# Nanobody variants against UPF0102 protein OP8BY_2147

The target was the bacterial UPF0102 protein OP8BY_2147.

Target sequence: MEKDKVGSLPFGRWGEDIAAEYLEKKGFRILDRHFQFHHTEIDLVAHDGQYLVFIEVKTRSSGDFGCPEEAITERKKAHLRRAAEGYLYLNQLNNIDCRFDVISILFSDGQPPAIEHLVNAFE

Starting nanobody sequence: EVQLVESGGGLVQPGGSLTLSCAASGFTFSSAVLAWYRQAPGKKRELVAGITTSGATGYMDSVKGRFTISRDNAKNSVYLQMNSLRAEDTAVYYCAALVGPDYDETYWGQGTLVTVSS

Predicted complex (target, then binder):
Amino acid sequence: MEKDKVGSLPFGRWGEDIAAEYLEKKGFRILDRHFQFHHTEIDLVAHDGQYLVFIEVKTRSSGDFGCPEEAITERKKAHLRRAAEGYLYLNQLNNIDCRFDVISILFSDGQPPAIEHLVNAFE
Amino acid sequence: EVQLVESGGGLVQPGGSLTLSCAASGFTFSSAVLAWYRQAPGKKRELVAGITTSGATGYMDSVKGRFTISRDNAKNSVYLQMNSLRAEDTAVYYCAALVGPDYDETYWGQGTLVTVSS
Repeated sequence: MEKDKVGSLPFGRWGEDIAAEYLEKKGFRILDRHFQFHHTEIDLVAHDGQYLVFIEVKTRSSGDFGCPEEAITERKKAHLRRAAEGYLYLNQLNNIDCRFDVISILFSDGQPPAIEHLVNAFE
Repeated sequence: EVQLVESGGGLVQPGGSLTLSCAASGFTFSSAVLAWYRQAPGKKRELVAGITTSGATGYMDSVKGRFTISRDNAKNSVYLQMNSLRAEDTAVYYCAALVGPDYDETYWGQGTLVTVSS
């Protein structure tokens, strides 16, 4: 299965590090990074109070006035759900409140990185 | 009062090396994400390298393997070691600090000129 390469996003993995520190400053506790389950992955797994939060980190550039951050495709949602189920299974977690968040980091030319946190971005 | 003061720029031949330094004051340095930006004549300022509070680093593709960012929290300083310099690295280099709980406040230095020429 070929992956869609929509542009080259510099600093992609460093974006995960920024997102993790942003979340820690907000009181999240990071549990895992780059969690892999078969051929699916979750960028960050964290606690936010009673919630177990699965986080997708997206980095992008707006130097060419491209489209705004697009909604996560149904295919990507399915992959994230599968990875989350794997996490719950491997850690023997049951009856726990879960949610999916997206953190978008915009690396604009001439400006500092802009961080946007979409809480409960999908179910 | 916040200050970021860059130094270490200068004229160097292609293939040469320079170390840029940025001394910071007026904010909690250890809680800031530090970065180096550069601006070549006629171009927009671009992010070159960054380093988080925990020391995780990122680089633009064209400098990866040649440039190294580091920080020394005891000296309130961030550094950029630039090796294997090329003509296209010629620019004014700016130190930047991202601070605050949302990293939504940014402080900038005045810049230091790096010229790579024969």

All structures and outcomes below were computed by a prediction model rather than measured, and real binding may differ.

## 1. T52V and T57F

The T52V/T57F variant's predicted grip on the target was far looser than before. In the binder's CDR2, T52 had lain against target W14, D17 and E21 and hydrogen-bonded to E21, while T57 only grazed W14. The variant could not be placed reliably. Valine lacks threonine's hydroxyl, so losing that bond was a plausible cause, although the bulky phenylalanine may also have contributed. The starting nanobody remained the parent sequence.

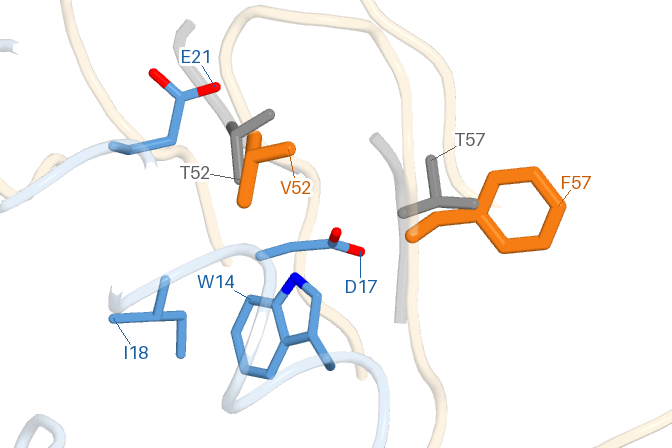
T52V and T57F, with old side chains in gray, new ones in orange, and target W14, D17, I18 and E21 in blue. These views use one predicted model apiece and draw its polar contacts as dashes; the discussion ignores those that don't recur across predictions.

## 2. A56R

As a result of A56R, predicted affinity toward the target rose. Arginine kept this CDR2 position's backbone hydrogen bond to target W14 and its contact with D17, and added a salt bridge to D17. That charge pairing probably outweighed both the nearby positive charge of target R33 and the loss of a backbone hydrogen bond between binder S31 and target K25. A56R was carried forward.

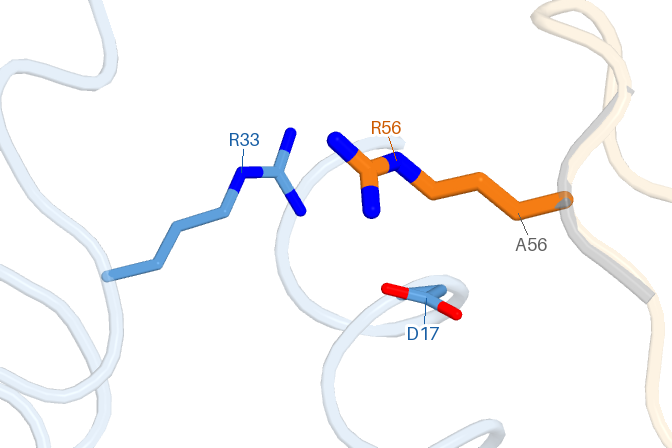
A56R with target D17 and R33.

## 3. G50I and I51M

Modelled binding after G50I and I51M was far weaker. Both CDR2 residues had made only marginal contact with target W14, and the variant had no dependable binding geometry. A branched side chain may not have fitted where glycine had been, but this design did not separate the two mutations. Neither was kept.

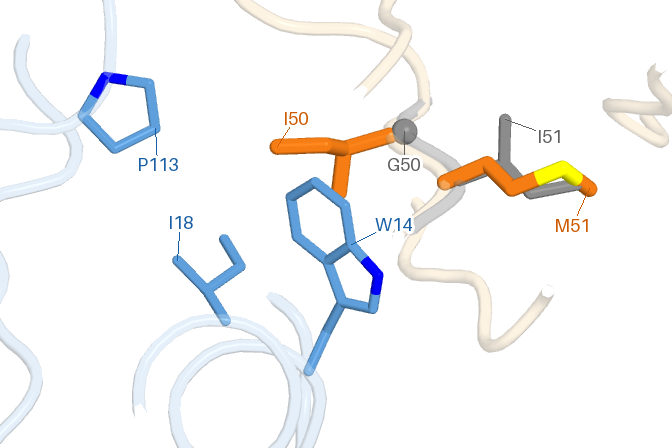
G50I and I51M overlaid on the parent's pose, with target W14, I18 and P113.

## 4. S54K and Y103W

According to the prediction, S54K and Y103W made the binder better at holding the target. In CDR2, K54 gave up serine's side-chain hydrogen bond to target E21 but kept the backbone bond, lay along E21 and formed a salt bridge with E24. In CDR3, Y103 had contacted target K25 and I115, whereas the larger tryptophan covered the helical residues I18, E21, Y22 and K25.

Binder T53 lost its packing against target E21, as did binder D102 against target Y22. The new charge pair, the broader aromatic surface or both could explain the gain. Both mutations joined the parent sequence.

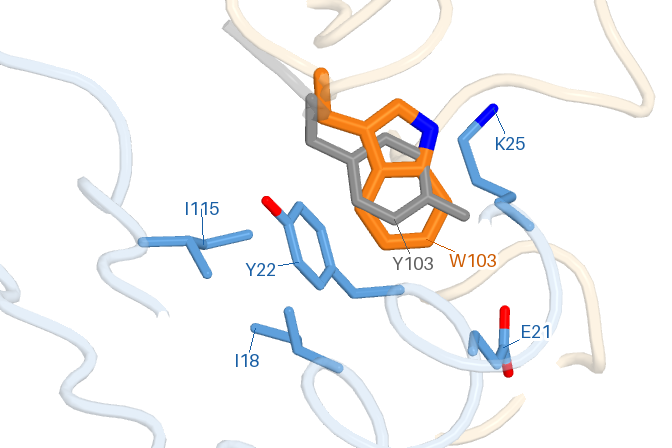
Y103W with target I18, E21, Y22, K25 and I115.

## 5. T53R

The T53R variant's computed grip was about as tight as before. In CDR2, threonine had hydrogen-bonded to target E21 through both backbone and side chain. Arginine retained the backbone bond and formed salt bridges with target E21 and E24, and binder K54 no longer sat near target R33. The added charge pairs may simply have compensated for the lost hydroxyl bond. The parent sequence kept T53.

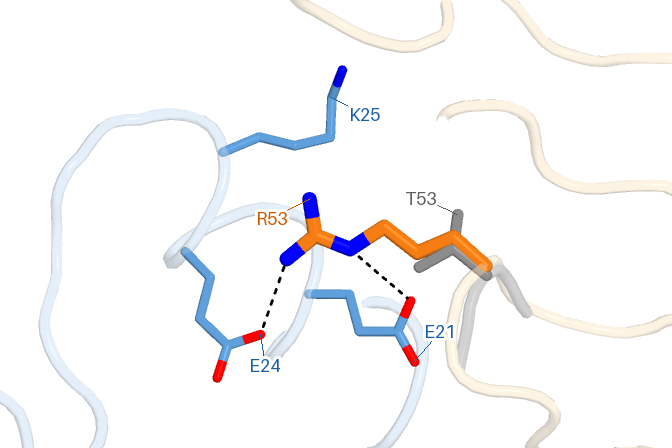
T53R with target E21, E24 and K25.

## 6. G100R and T106I

As a result of G100R and T106I, predicted affinity fell. In CDR3, the backbone hydrogen bond between G100 and target K25 gave way to simple packing by arginine, while I106 rested on target P112 as threonine had. The lost bond suggested position 100 as the cause, though neither mutation was tested alone. Both were discarded.

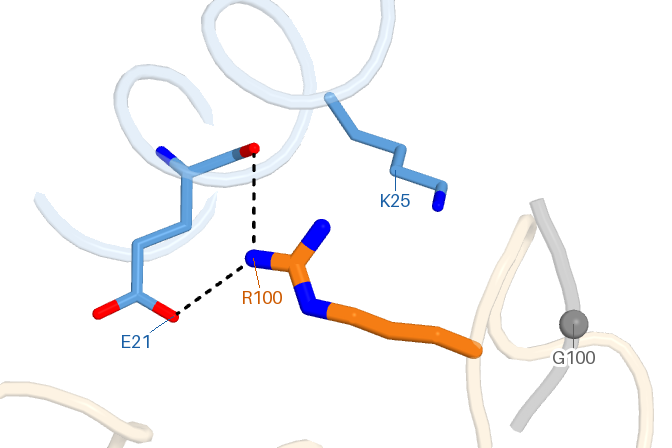
G100R with target E21 and K25.

## 7. G58Y and L98W

Binding after G58Y and L98W was expected to be weaker. In CDR2, G58 had only brushed target F11 and W14, whereas tyrosine engaged both, along with P10. In CDR3, L98 had rested on target P112 and P113; tryptophan kept P113 but exchanged P112 for W14 and F107.

Although binder P101 and D102 gained contacts, the framework lost the R45 backbone bond to target G110, the L47 contact with target F107 and the M60 contact with target F11. The larger rings may have pushed the framework away from the target's loops. The parent sequence was unchanged.

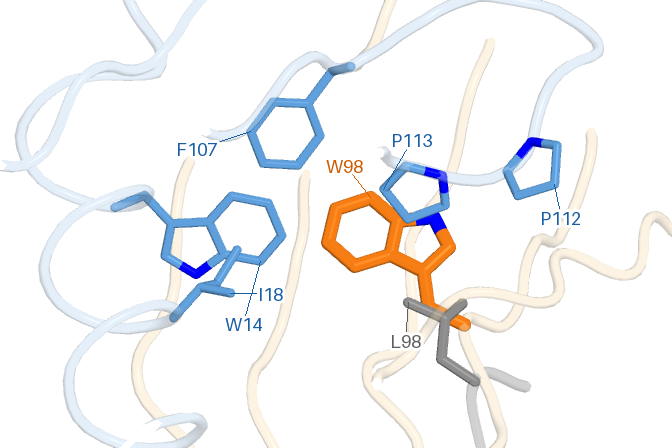
L98W with target W14, I18, F107, P112 and P113.

## 8. T52H

According to the prediction, T52H made the binder much worse at holding the target. Threonine had nestled among target W14, D17, I18 and E21, with a hydrogen bond to E21. With histidine, no trustworthy complex emerged. The ring was probably too large for this enclosed site despite its own ability to hydrogen-bond, and T52 was retained.

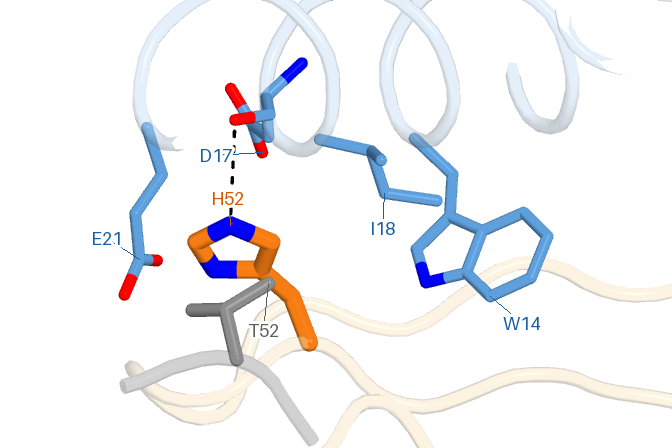
T52H with target W14, D17, I18 and E21.

## 9. D102R

The D102R variant's modelled grip was not appreciably tighter or looser than before. This CDR3 charge reversal replaced a salt bridge to target K26 with two neighboring positive charges, but added a hydrogen bond to target Y22. Either the changes offset each other or the salt bridge had contributed little. The mutation was not adopted.

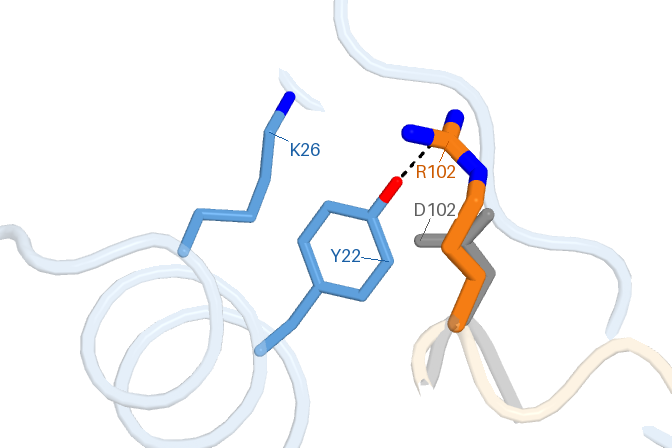
D102R with target Y22 and K26.

## 10. T57V

With T57V, predicted affinity was essentially neither gained nor lost. Threonine and the similarly shaped valine each only skimmed target W14, which suggested that the hydroxyl at this CDR2 position mattered little. The parent sequence kept T57.

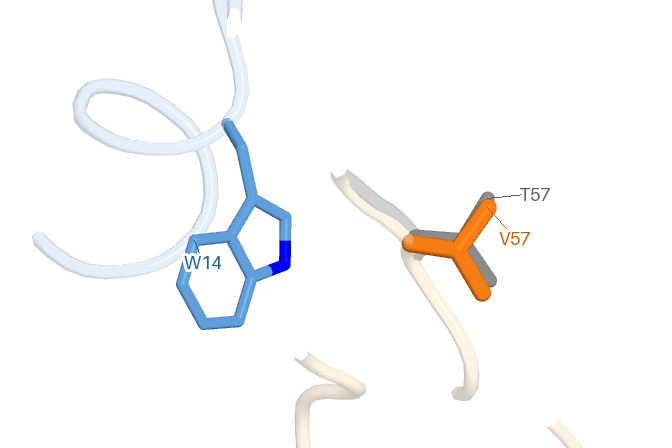
T57V with target W14.

## 11. T52E and K54Y

Computed binding after T52E and K54Y was far weaker. The mutations removed the threonine that had bonded to target E21 and the lysine that had paired with target E24, and the variant's placement was too uncertain to assign contacts. Glutamate beside the target's acidic D17 and E21 probably brought repulsion as well as crowding, although its share of the loss was not isolated. Neither mutation was kept.

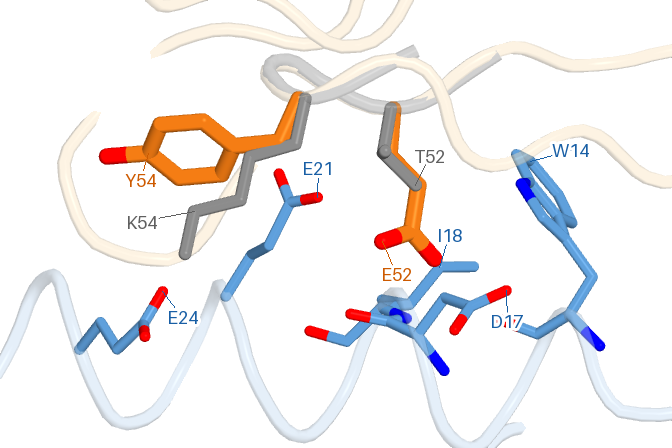
T52E and K54Y overlaid on the parent's pose, with target W14, D17, I18, E21 and E24.

## 12. G50Y and Y59F

According to the prediction, G50Y and Y59F left the binder much worse at holding the target. In CDR2, G50 had lightly touched target W14, and Y59 target F11. No reliable arrangement was found for the variant. Because Y59F removed only a hydroxyl, and design 3 had also replaced G50, a lack of room at position 50 was the likelier explanation. Both mutations were dropped.

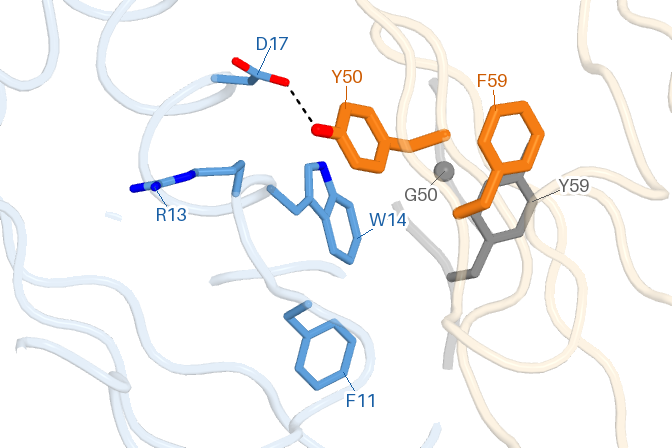
G50Y and Y59F with target F11, R13, W14 and D17.

## 13. T53R and K54G

The T53R/K54G variant's predicted grip was looser than before. Binder R53 traded threonine's hydroxyl bond for a salt bridge to target E21 and also reached K25. Binder G54 kept only the backbone bond to E21, losing lysine's packing and its salt bridge to E24. New contacts from binder R45, P101 and W108 did not make up the difference. Since T53R alone had been roughly neutral, removing the lysine probably caused the decline. The parent sequence stood.

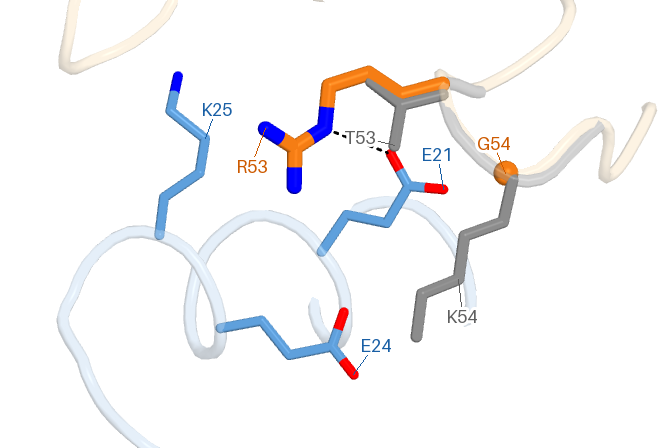
T53R and K54G with target E21, E24 and K25.

## 14. V33I and Y59L

As a result of V33I and Y59L, modelled affinity increased. In CDR1, isoleucine preserved valine's contact with target W14 and extended to I18, while L59, like tyrosine, scarcely met target F11. Binder P101 gained a backbone hydrogen bond to target K25, binder W108 settled against target P112, and binder K54 was no longer close to target R33. Fuller hydrophobic packing at position 33 was a plausible but unisolated cause. Both mutations were carried forward.

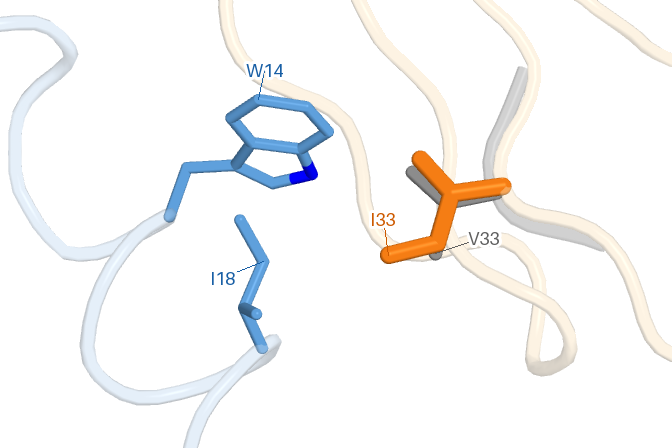
V33I with target W14 and I18.

## 15. I51M and G58W

Binding after I51M and G58W was predicted to be weaker. In CDR2, position 51 stayed at the fringe of target W14, whereas W58 pressed against target F11 and W14, which glycine had hardly reached. The binder shifted: its R56 gained a contact with target L9 and a salt bridge to D17, and its T57 bonded to the backbone of target G7. However, binder I33 lost target W14, and framework Y37 lost its hydrogen bond and packing with target Q111.

As in design 7, a large ring at position 58 may have displaced established contacts. The persistence of a complex with I51M also pointed toward G50I as the main problem in design 3. Neither I51M nor G58W was kept.

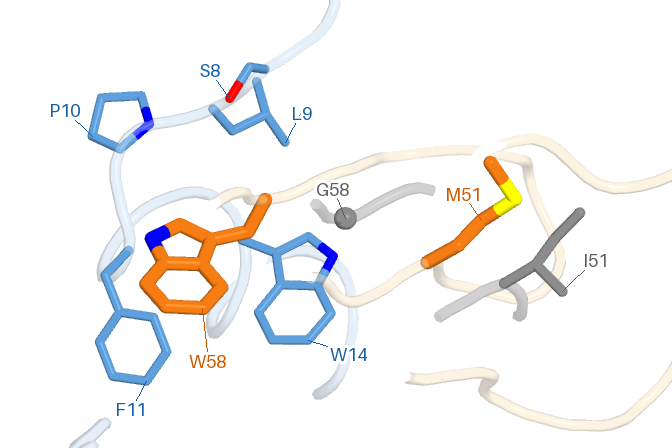
G58W and I51M with target S8, L9, P10, F11 and W14.

## Final design and target preferences

The best sequence was design 14, which carried V33I, S54K, A56R, Y59L and Y103W. It was predicted to bind far better than the starting nanobody, and its interface was modelled with confidence.

Final sequence: EVQLVESGGGLVQPGGSLTLSCAASGFTFSSAILAWYRQAPGKKRELVAGITTKGRTGLMDSVKGRFTISRDNAKNSVYLQMNSLRAEDTAVYYCAALVGPDWDETYWGQGTLVTVSS

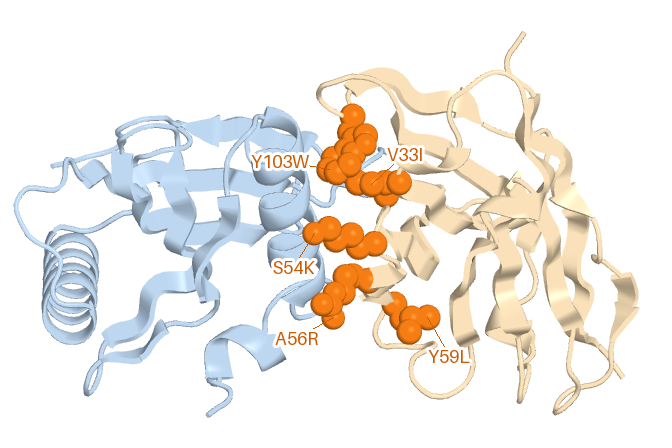
The final complex, with the target in pale blue, the binder in pale orange and the side chains that differ from the start as orange spheres.

The predictions favored a CDR2 that complemented the target's acidic helix face. This meant a small hydroxyl-bearing T52 and the backbones of positions 53 and 54 bonding to target E21, lysine at 54 pairing with target E24, and arginine at 56 beside target D17, although that last salt bridge was absent from the final model. The best design also offered hydrophobic cover, with I33 against target W14 and I18, and W103 across target I18, E21, Y22, K25 and I115.

Binder Y37 and R45 hydrogen-bonded to the target's loop backbone at Q111 and G110, and the CDR3 backbone at G100 and P101 held target K25. Nonpolar binder residues L47, M60, L98 and W108 together covered target F11, F107, P112 and P113.

T53R, T57V and D102R were each tolerated without predicted benefit. The predictions argued against replacing T52 and, on the evidence of paired mutations only, against enlarging G50, stripping the side chain from position 54, placing large aromatics at 58 or 98, or putting arginine at 100.